Researcher: What surface of the target does this nanobody cover? The target is a thioredoxin family protein from Pseudomonadota.

Target sequence: MPAPRLIVVHRRDCALCEEMLAELDKLGRSIALPPVDVVDVDADPLLRRRHGLDVPVLLVDGTVVCRHRLDPGELARALRPPPGAGG

Starting nanobody: QLQLVESGGGLVQPGGSLRLSCAASGFPFRWFGMAWVRQPHGKGLEYIATIRNNDGSTWYSDSVKGRFTISRDNAKNTLYLQMNSLKPEDTAMYYCARLIRSGDSDTLAYKGQGTQVTVSS

Predicted structure:
Amino acid sequence: MPAPRLIVVHRRDCALCEEMLAELDKLGRSIALPPVDVVDVDADPLLRRRHGLDVPVLLVDGTVVCRHRLDPGELARALRPPPGAGG
Amino acid sequence: QLQLVESGGGLVQPGGSLRLSCAASGFPFRWFGMAWVRQPHGKGLEYIATIRNNDGSTWYSDSVKGRFTISRDNAKNTLYLQMNSLKPEDTAMYYCARLIRSGDSDTLAYKGQGTQVTVSS
């Protein structure tokens, strides 16, 4: 079964992007992170349209979890099975 | 903060070998594709080799394919270029570069200060 995948939507010369990566790396020292890919928002017109005003964007399996700054709580929730209506 | 420091360049005779290293710091090296690019004096940058972070797949330009080998050690945050069968046309400044994934390809996001390789008899 494929594990969840993290994608960081990034822009060149973006201080907030580097800050999110650093915070995510620091969090990865405390918890196991799934594989992380970093992608260029400006190299794909679809990505630019969807995320170009929000970078950096953290996605978990294609779903936006954080914009601009890492939220460790939101990431932790996204990495766990969601609480279902039946529990 | 973010640094890429190349080393291992020098003067070598044609047919010789060199091994370049690039020490990366200030960012999570294991999450980025990496490249070696070179710039012969008075000319533009040429991508010569890349290596992806996710599956380790490599690409080589036709000018170096079969002679150069890119590799990485994520535990040491280090990128390598083994250069064999060196030719005078390999003379250039060599740069380590951090790539960013760009659809199905990778683009240069940051490069170091470079290390000079001179192949001359």
């Amino acid at each position: 079964m494929p594990a969840p995948r993290l994608i960081v939507v990034h822009r060149r010369d973006c201080a907030l992007c580097e800050e999110m990566l650093a915070e995510l790396d620091k969090l990865g020292r405390s918890i196991a992170l799934p594989p992380v890919d970093v992608v260029d928002v400006d190299a794909d017109p679809l990505l630019r349209r969807r995320h170009g005003l929000d970078v950096p964007v953290l996605l978990v399996d294609g779903t936006v979890v954080c914009r601009h700054r890492l939220d460790p709580g939101e990431l932790a929730r996204a990495l766990r099975p969601p609480p279902g209506a039946g529990g | 903060q973010l640094q890429l420091v190349e080393s291992g360049g020098g003067l070598v005779q044609p047919g010789g070998s060199l091994r370049l290293s690039c020490a990366a710091s200030g960012f999570p090296f294991r999450w980025f594709g990496m490249a070696w690019v070179r710039q012969p004096h008075g000319k533009g940058l040429e991508y010569i080799a890349t290596i992806r972070n996710n599956d380790g797949s490599t690409w080589y330009s036709d000018s170096v394919k079969g002679r150069f080998t890119i590799s990485r050690d994520n535990a040491k945050n280090t990128l390598y270029l083994q250069m064999n069968s060196l030719k005078p046309e390999d003379t250039a400044m060599y740069y380590c570069a951090r790539l960013i994934r760009s659809g199905d390809s990778d683009t240069l996001a940051y490069k170091g200060q470079g290390t000079q390789v001179t192949v001359s008899s």

Modeller: It covers a helix face, neighbouring strands and a charged loop, where leucines and valines lie among acidic side chains. Every structure and outcome here is computed rather than measured, so real binding may differ. Numbering is sequential along each chain, with no antibody scheme.

Researcher: What does S102L do in the binder's CDR3 loop?

Modeller: It ranks worse than the start. Serine only grazes the target's D40 and A43, and with leucine the binder cannot be placed reliably. A larger, greasy side chain may suit this partly acidic edge poorly.

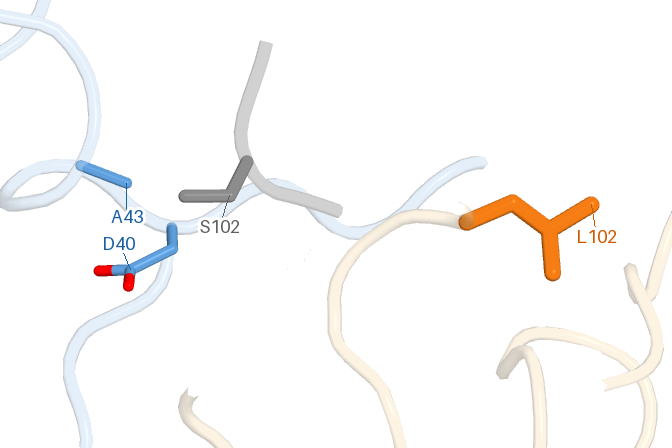
S102L laid onto the earlier pose near target D40 and A43, with the old side chain gray, the new one orange and target residues blue. Here and below, any dashes link polar atoms that lie close in one sampled model; the description keeps to bonds found in a majority of the models.

Researcher: And W31Y, in CDR1?

Modeller: The ranking is about the same, so the start remains the running best. Tryptophan lies against the target's L21, L24, D25, L33 and V36, while tyrosine keeps L24, D25 and V36. Elsewhere, binder Y110 gains a hydrogen bond to the target's D13 backbone, and binder R30 nears the like-charged target R29. Gains and losses may cancel.

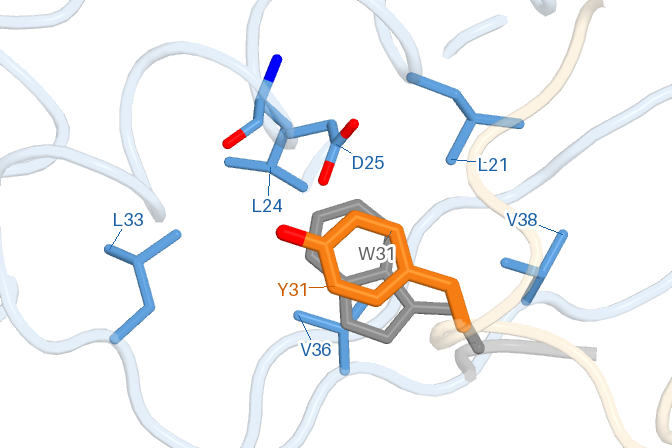
W31Y among target L21, L24, D25, L33 and V36.

Researcher: How does R101P fare in CDR3?

Modeller: Predicted affinity falls. Arginine rests on target V39, and its backbone hydrogen-bonds to that of target D40. Proline lacks an amide hydrogen and restricts the backbone, which could explain why its pose is uncertain.

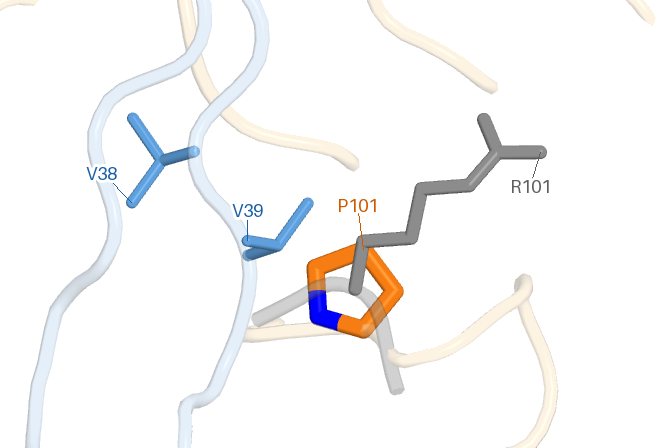
R101P beside target V38 and V39.

Researcher: What about A109D, late in CDR3?

Modeller: It ranks better and becomes the running best. Alanine brushes target R12, and aspartate lightly touches both H10 and R12. A negative charge may suit this arginine-bearing loop, but such faint contacts do not establish the reason.

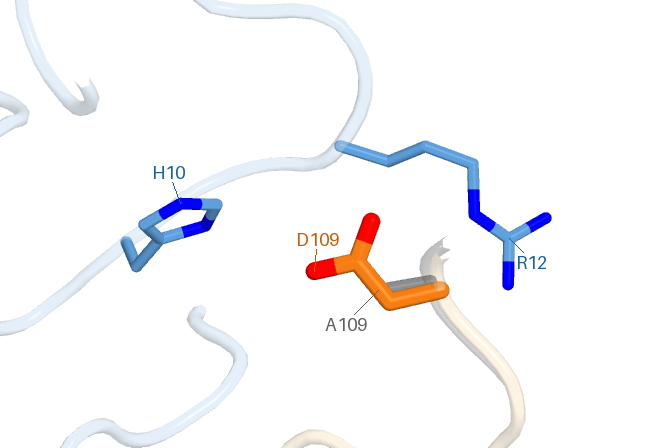
A109D near target H10 and R12.

Researcher: With D109 carried forward, what does R30I do in CDR1?

Modeller: Predicted affinity falls sharply. Arginine forms a salt bridge with D25 on the target helix, which isoleucine cannot do. No dependable pose emerges, suggesting that the charge pair helps anchor the loop.

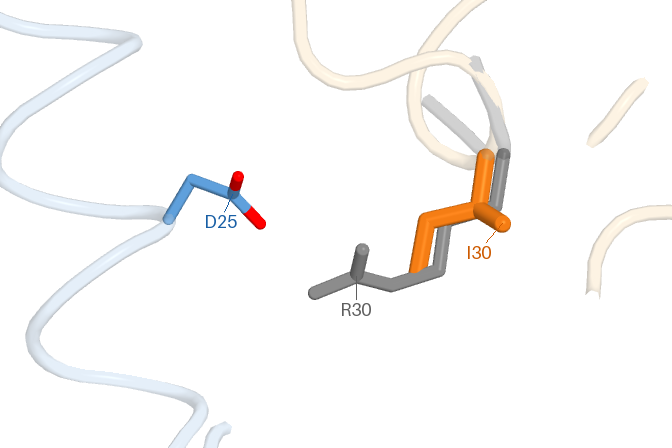
R30I beside target D25.

Researcher: And W31L, next door?

Modeller: It ranks about level and is not kept. Of tryptophan's target contacts, leucine retains only L21 and V36. New contacts may compensate: binder R30 and N53 hydrogen-bond to the backbones of target D25 and V36 respectively, and binder N54 meets target P35.

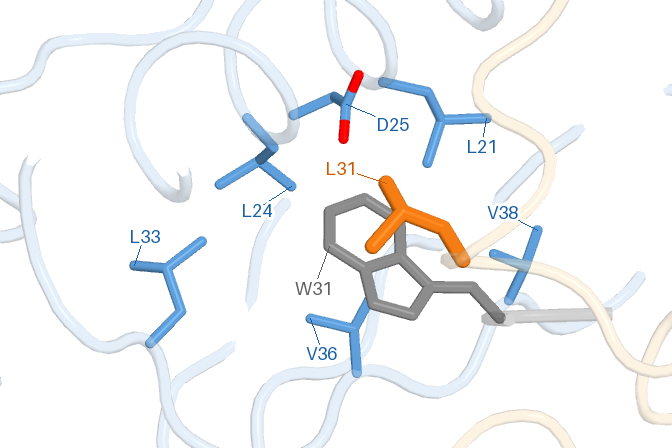
W31L among target L21, L24, D25, L33 and V36.

Researcher: What comes of F32T, also in CDR1?

Modeller: It ranks far worse. Phenylalanine covers target L21 and V38, spanning helix and strand. Threonine is probably too small and polar to fill that hydrophobic space, and the binder's placement becomes unreliable.

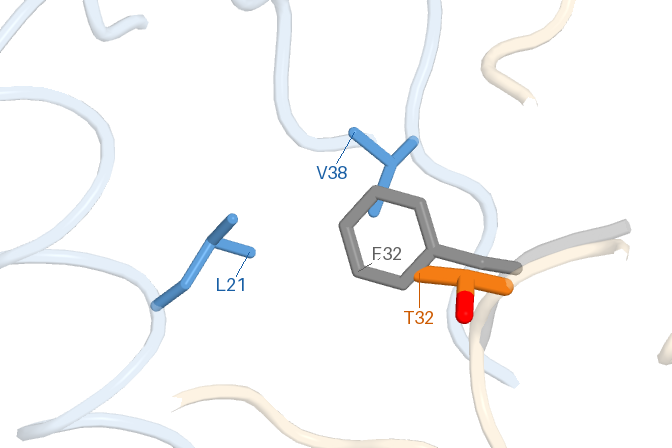
F32T near target L21 and V38.

Researcher: How does the round with W31V go?

Modeller: Predicted affinity falls steeply. Tryptophan's broad contact with the target, from L21 to V36, gives way to an uncertain pose. Since tyrosine and leucine are tolerated, a ring seems unnecessary, but short, beta-branched valine may lack the reach.

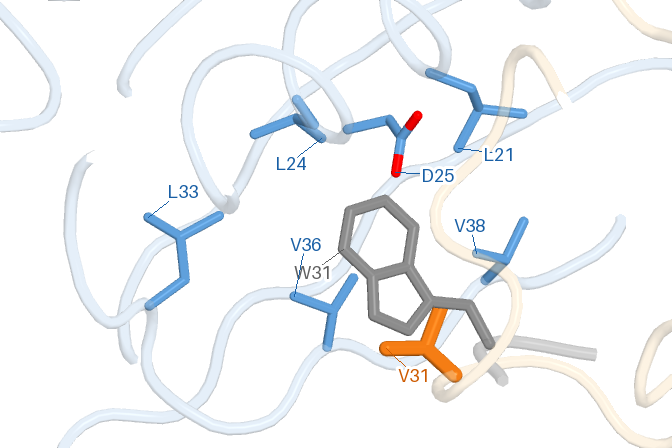
W31V among target L21, L24, D25, L33 and V36.

Researcher: What about T107Y in CDR3?

Modeller: This mutation ranks worse. Threonine hardly reaches target D40, whereas tyrosine lies against R12 and D40 and hydrogen-bonds to the latter. However, binder R101 loses its packing against target V39, and binder L108 its backbone hydrogen bond to target R12. The ring seems to cost its neighbours more than it adds.

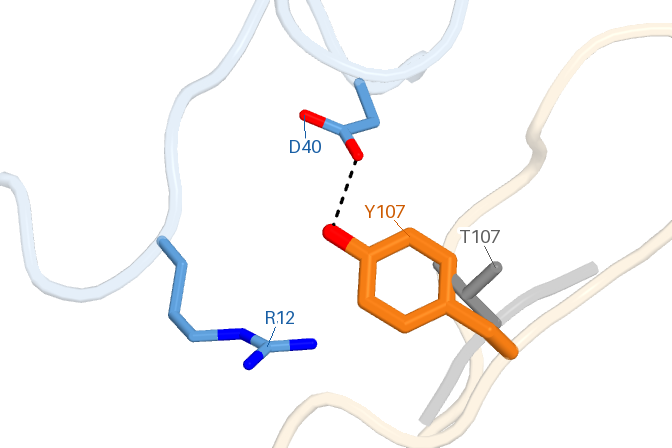
T107Y with target R12 and D40.

Researcher: And reversing the binder's charge with D109R?

Modeller: That ranks far worse. Aspartate sits at the fringe of target H10 and R12, while arginine yields no trustworthy pose. Repulsion from R12 would fit both this result and aspartate's advantage over alanine.

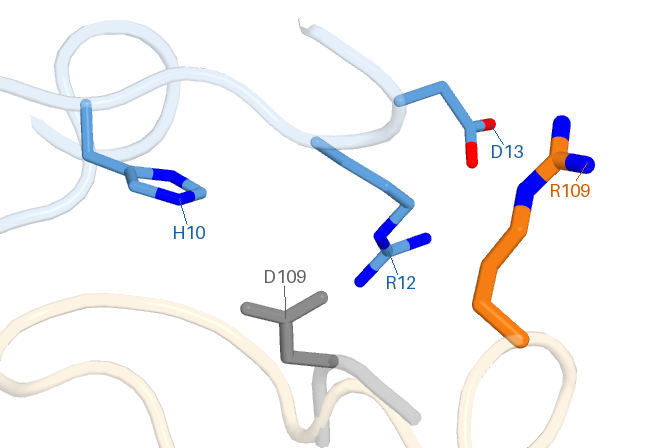
D109R laid onto the earlier pose near target H10, R12 and D13.

Researcher: What does R98K do at the base of CDR3?

Modeller: Predicted affinity falls a long way. Arginine makes a salt bridge with target E18, and lysine leaves the complex poorly defined despite keeping the charge. Arginine's reach or its flat, hydrogen-bonding guanidinium group may be needed.

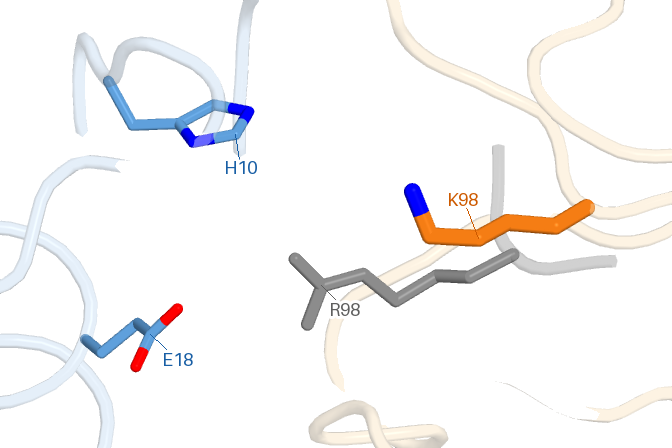
R98K near target H10 and E18.

Researcher: How about R101E?

Modeller: It ranks far worse. In the running best, this arginine pairs its backbone with target V38 and D40, rests on V39 and forms a salt bridge with D37, though it also lies near the positive target R5. Glutamate gives no reliable pose, plausibly because D37 repels it.

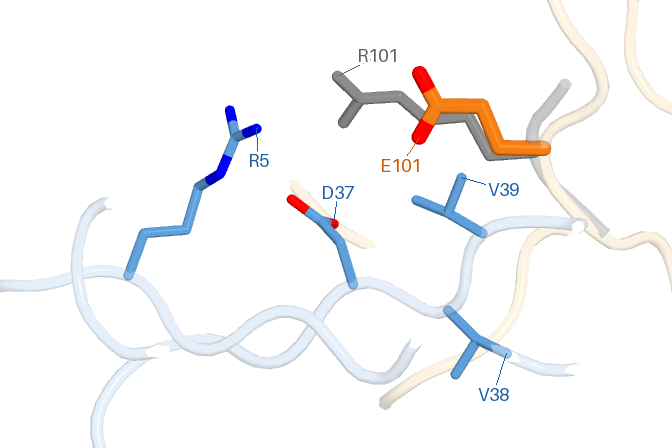
R101E with target R5, D37, V38 and V39.

Researcher: And its neighbour, with S102V?

Modeller: Predicted affinity falls. Serine just skims target A43, yet valine leaves the docking in doubt. The contacts explain little, although leucine and valine together suggest that the loop prefers something small or polar here.

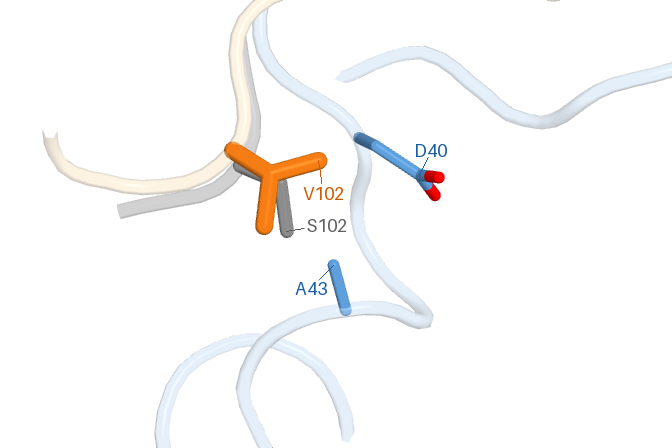
S102V near target D40 and A43.

Researcher: What happens with R98H?

Modeller: It ranks far worse. Histidine is shorter than arginine and mostly neutral, so it probably cannot sustain the salt bridge to target E18. As with lysine, no convincing pose appears.

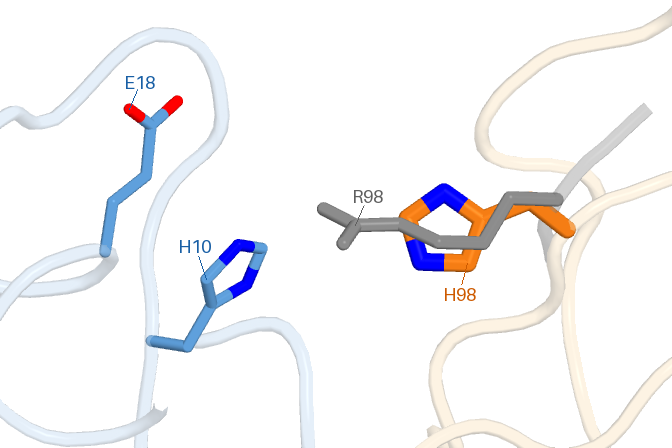
R98H near target H10 and E18.

Researcher: In CDR2, how does N53Y fare?

Modeller: There is a large fall in predicted affinity. Asparagine makes only glancing contact with target V36 and D37, and the tyrosine variant has no clear placement. There may be too little room for a ring beside that strand.

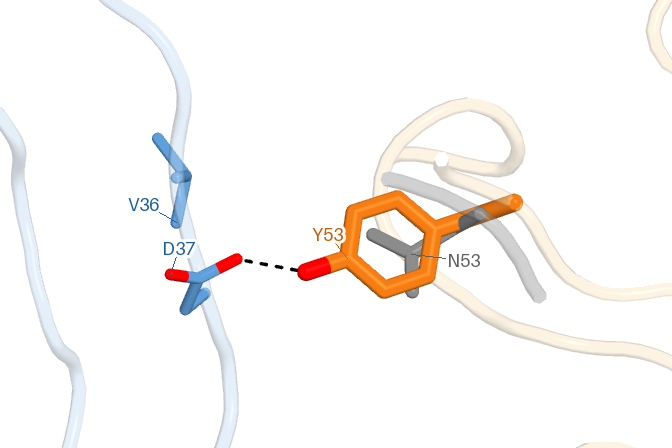
N53Y beside target V36 and D37.

Researcher: And I100P in CDR3?

Modeller: Far worse in the ranking. Isoleucine nestles against target H10, V38, V39 and D40. With proline the pose is unresolved, perhaps because it both removes that packing and distorts the backbone beside binder R101.

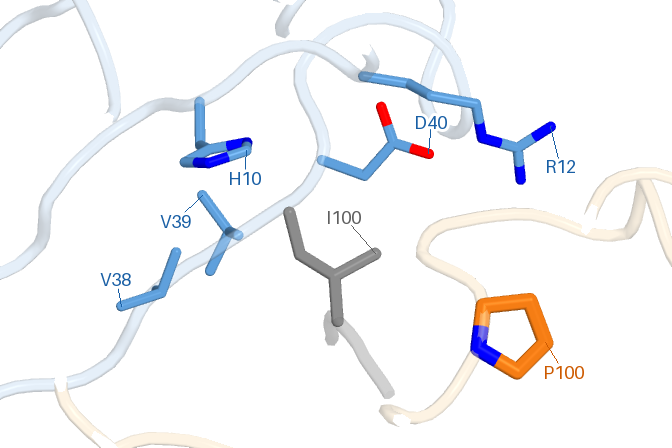
I100P laid onto the earlier pose near target H10, V38, V39 and D40.

Researcher: What does P28S do in CDR1?

Modeller: Predicted affinity rises, making this the running best. Proline lies against target L21 and D25, while serine keeps L21 and hydrogen-bonds to the A22 backbone. Binder W31 and N53 gain hydrogen bonds to the backbones of target L21 and V36 respectively, and binder N54 gains one to target D37, though binder L108 loses its bond to target R12. A more flexible, polar residue may let the loops settle against the surface.

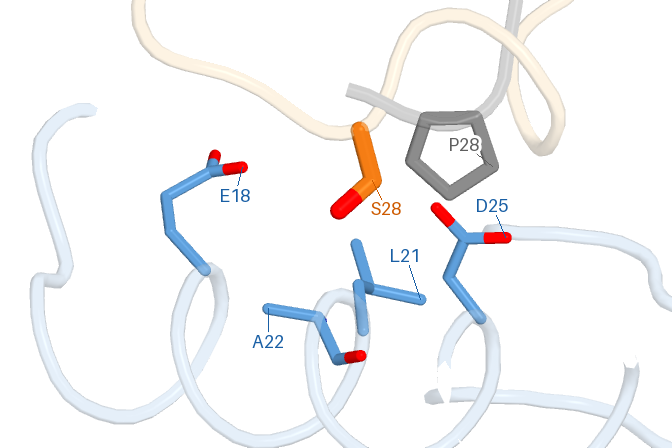
P28S with target E18, L21, A22 and D25.

Researcher: With S28 carried forward, what about D109Q?

Modeller: It ranks better and takes over as the running best. Both aspartate and glutamine now hydrogen-bond through their backbone to target R12. The difference appears at binder Y110, which gains packing against R12 and hydrogen bonds to the backbone and side chain of target D13. Glutamine may help by positioning its neighbour, so a negative charge seems unnecessary here.

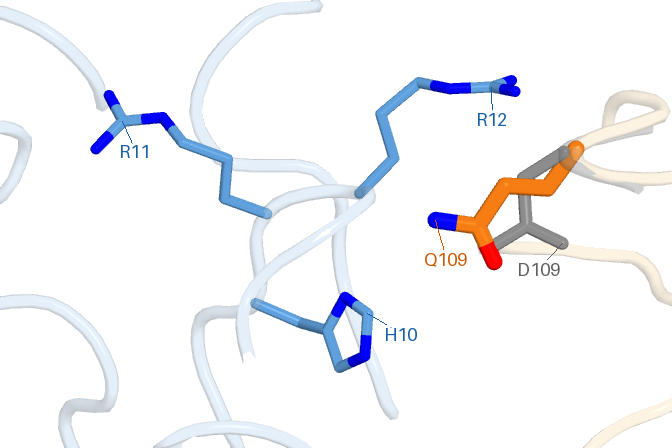
D109Q near target H10, R11 and R12.

Researcher: And W31M on that background?

Modeller: Predicted affinity holds about steady, and tryptophan stays. Methionine keeps target L21, L24, D25 and V36, but loses L33 and the hydrogen bond to L21. Binder S28 also loses contact with L21, while binder R30 bonds to the target's D25 backbone and approaches its positive R29. A long, flexible hydrophobe appears to cover enough of the patch.

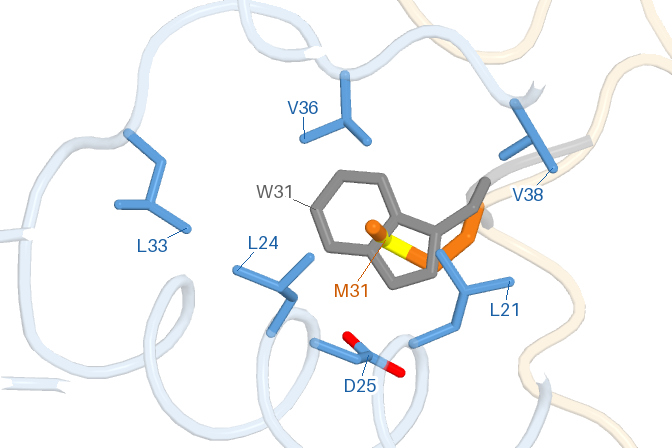
W31M among target L21, L24, D25, L33 and V36.

Researcher: Which design ranks best overall?

Modeller: The one carrying P28S and A109Q relative to the start. It ranks far better than the start, and its predicted interface is moderately confident.

Final sequence: QLQLVESGGGLVQPGGSLRLSCAASGFSFRWFGMAWVRQPHGKGLEYIATIRNNDGSTWYSDSVKGRFTISRDNAKNTLYLQMNSLKPEDTAMYYCARLIRSGDSDTLQYKGQGTQVTVSS

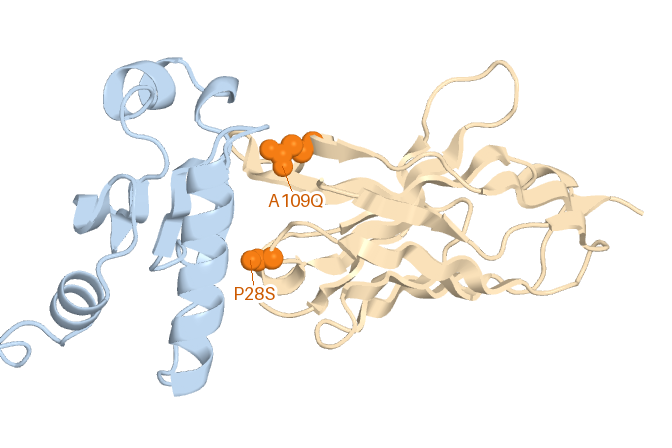
The final complex, with the target pale blue, the binder pale orange and the side chains of binder S28 and Q109 as orange spheres.

Researcher: What does this target want from a binder?

Modeller: The predictions favor a hydrophobic centre flanked by arginines. Binder F32 and I100 cover the target around L21 and V38, and binder position 31 needs a hydrophobic side chain with reach: tryptophan, tyrosine, leucine or methionine. Binder R30, R98 and R101 pair with target D25, E18 and D37 respectively, and R101 also bonds backbone to backbone with the target strand. At the binder's edges, serine is favored at 28 and glutamine at 109, both accompanied by new hydrogen bonds from other binder residues.

They disfavor replacing those arginines, even with lysine at 98, as well as proline at 100 or 101, valine at 31 and threonine at 32. They also weigh against tyrosine at 53 or 107, leucine or valine at 102, and arginine at 109, beside the target's R12.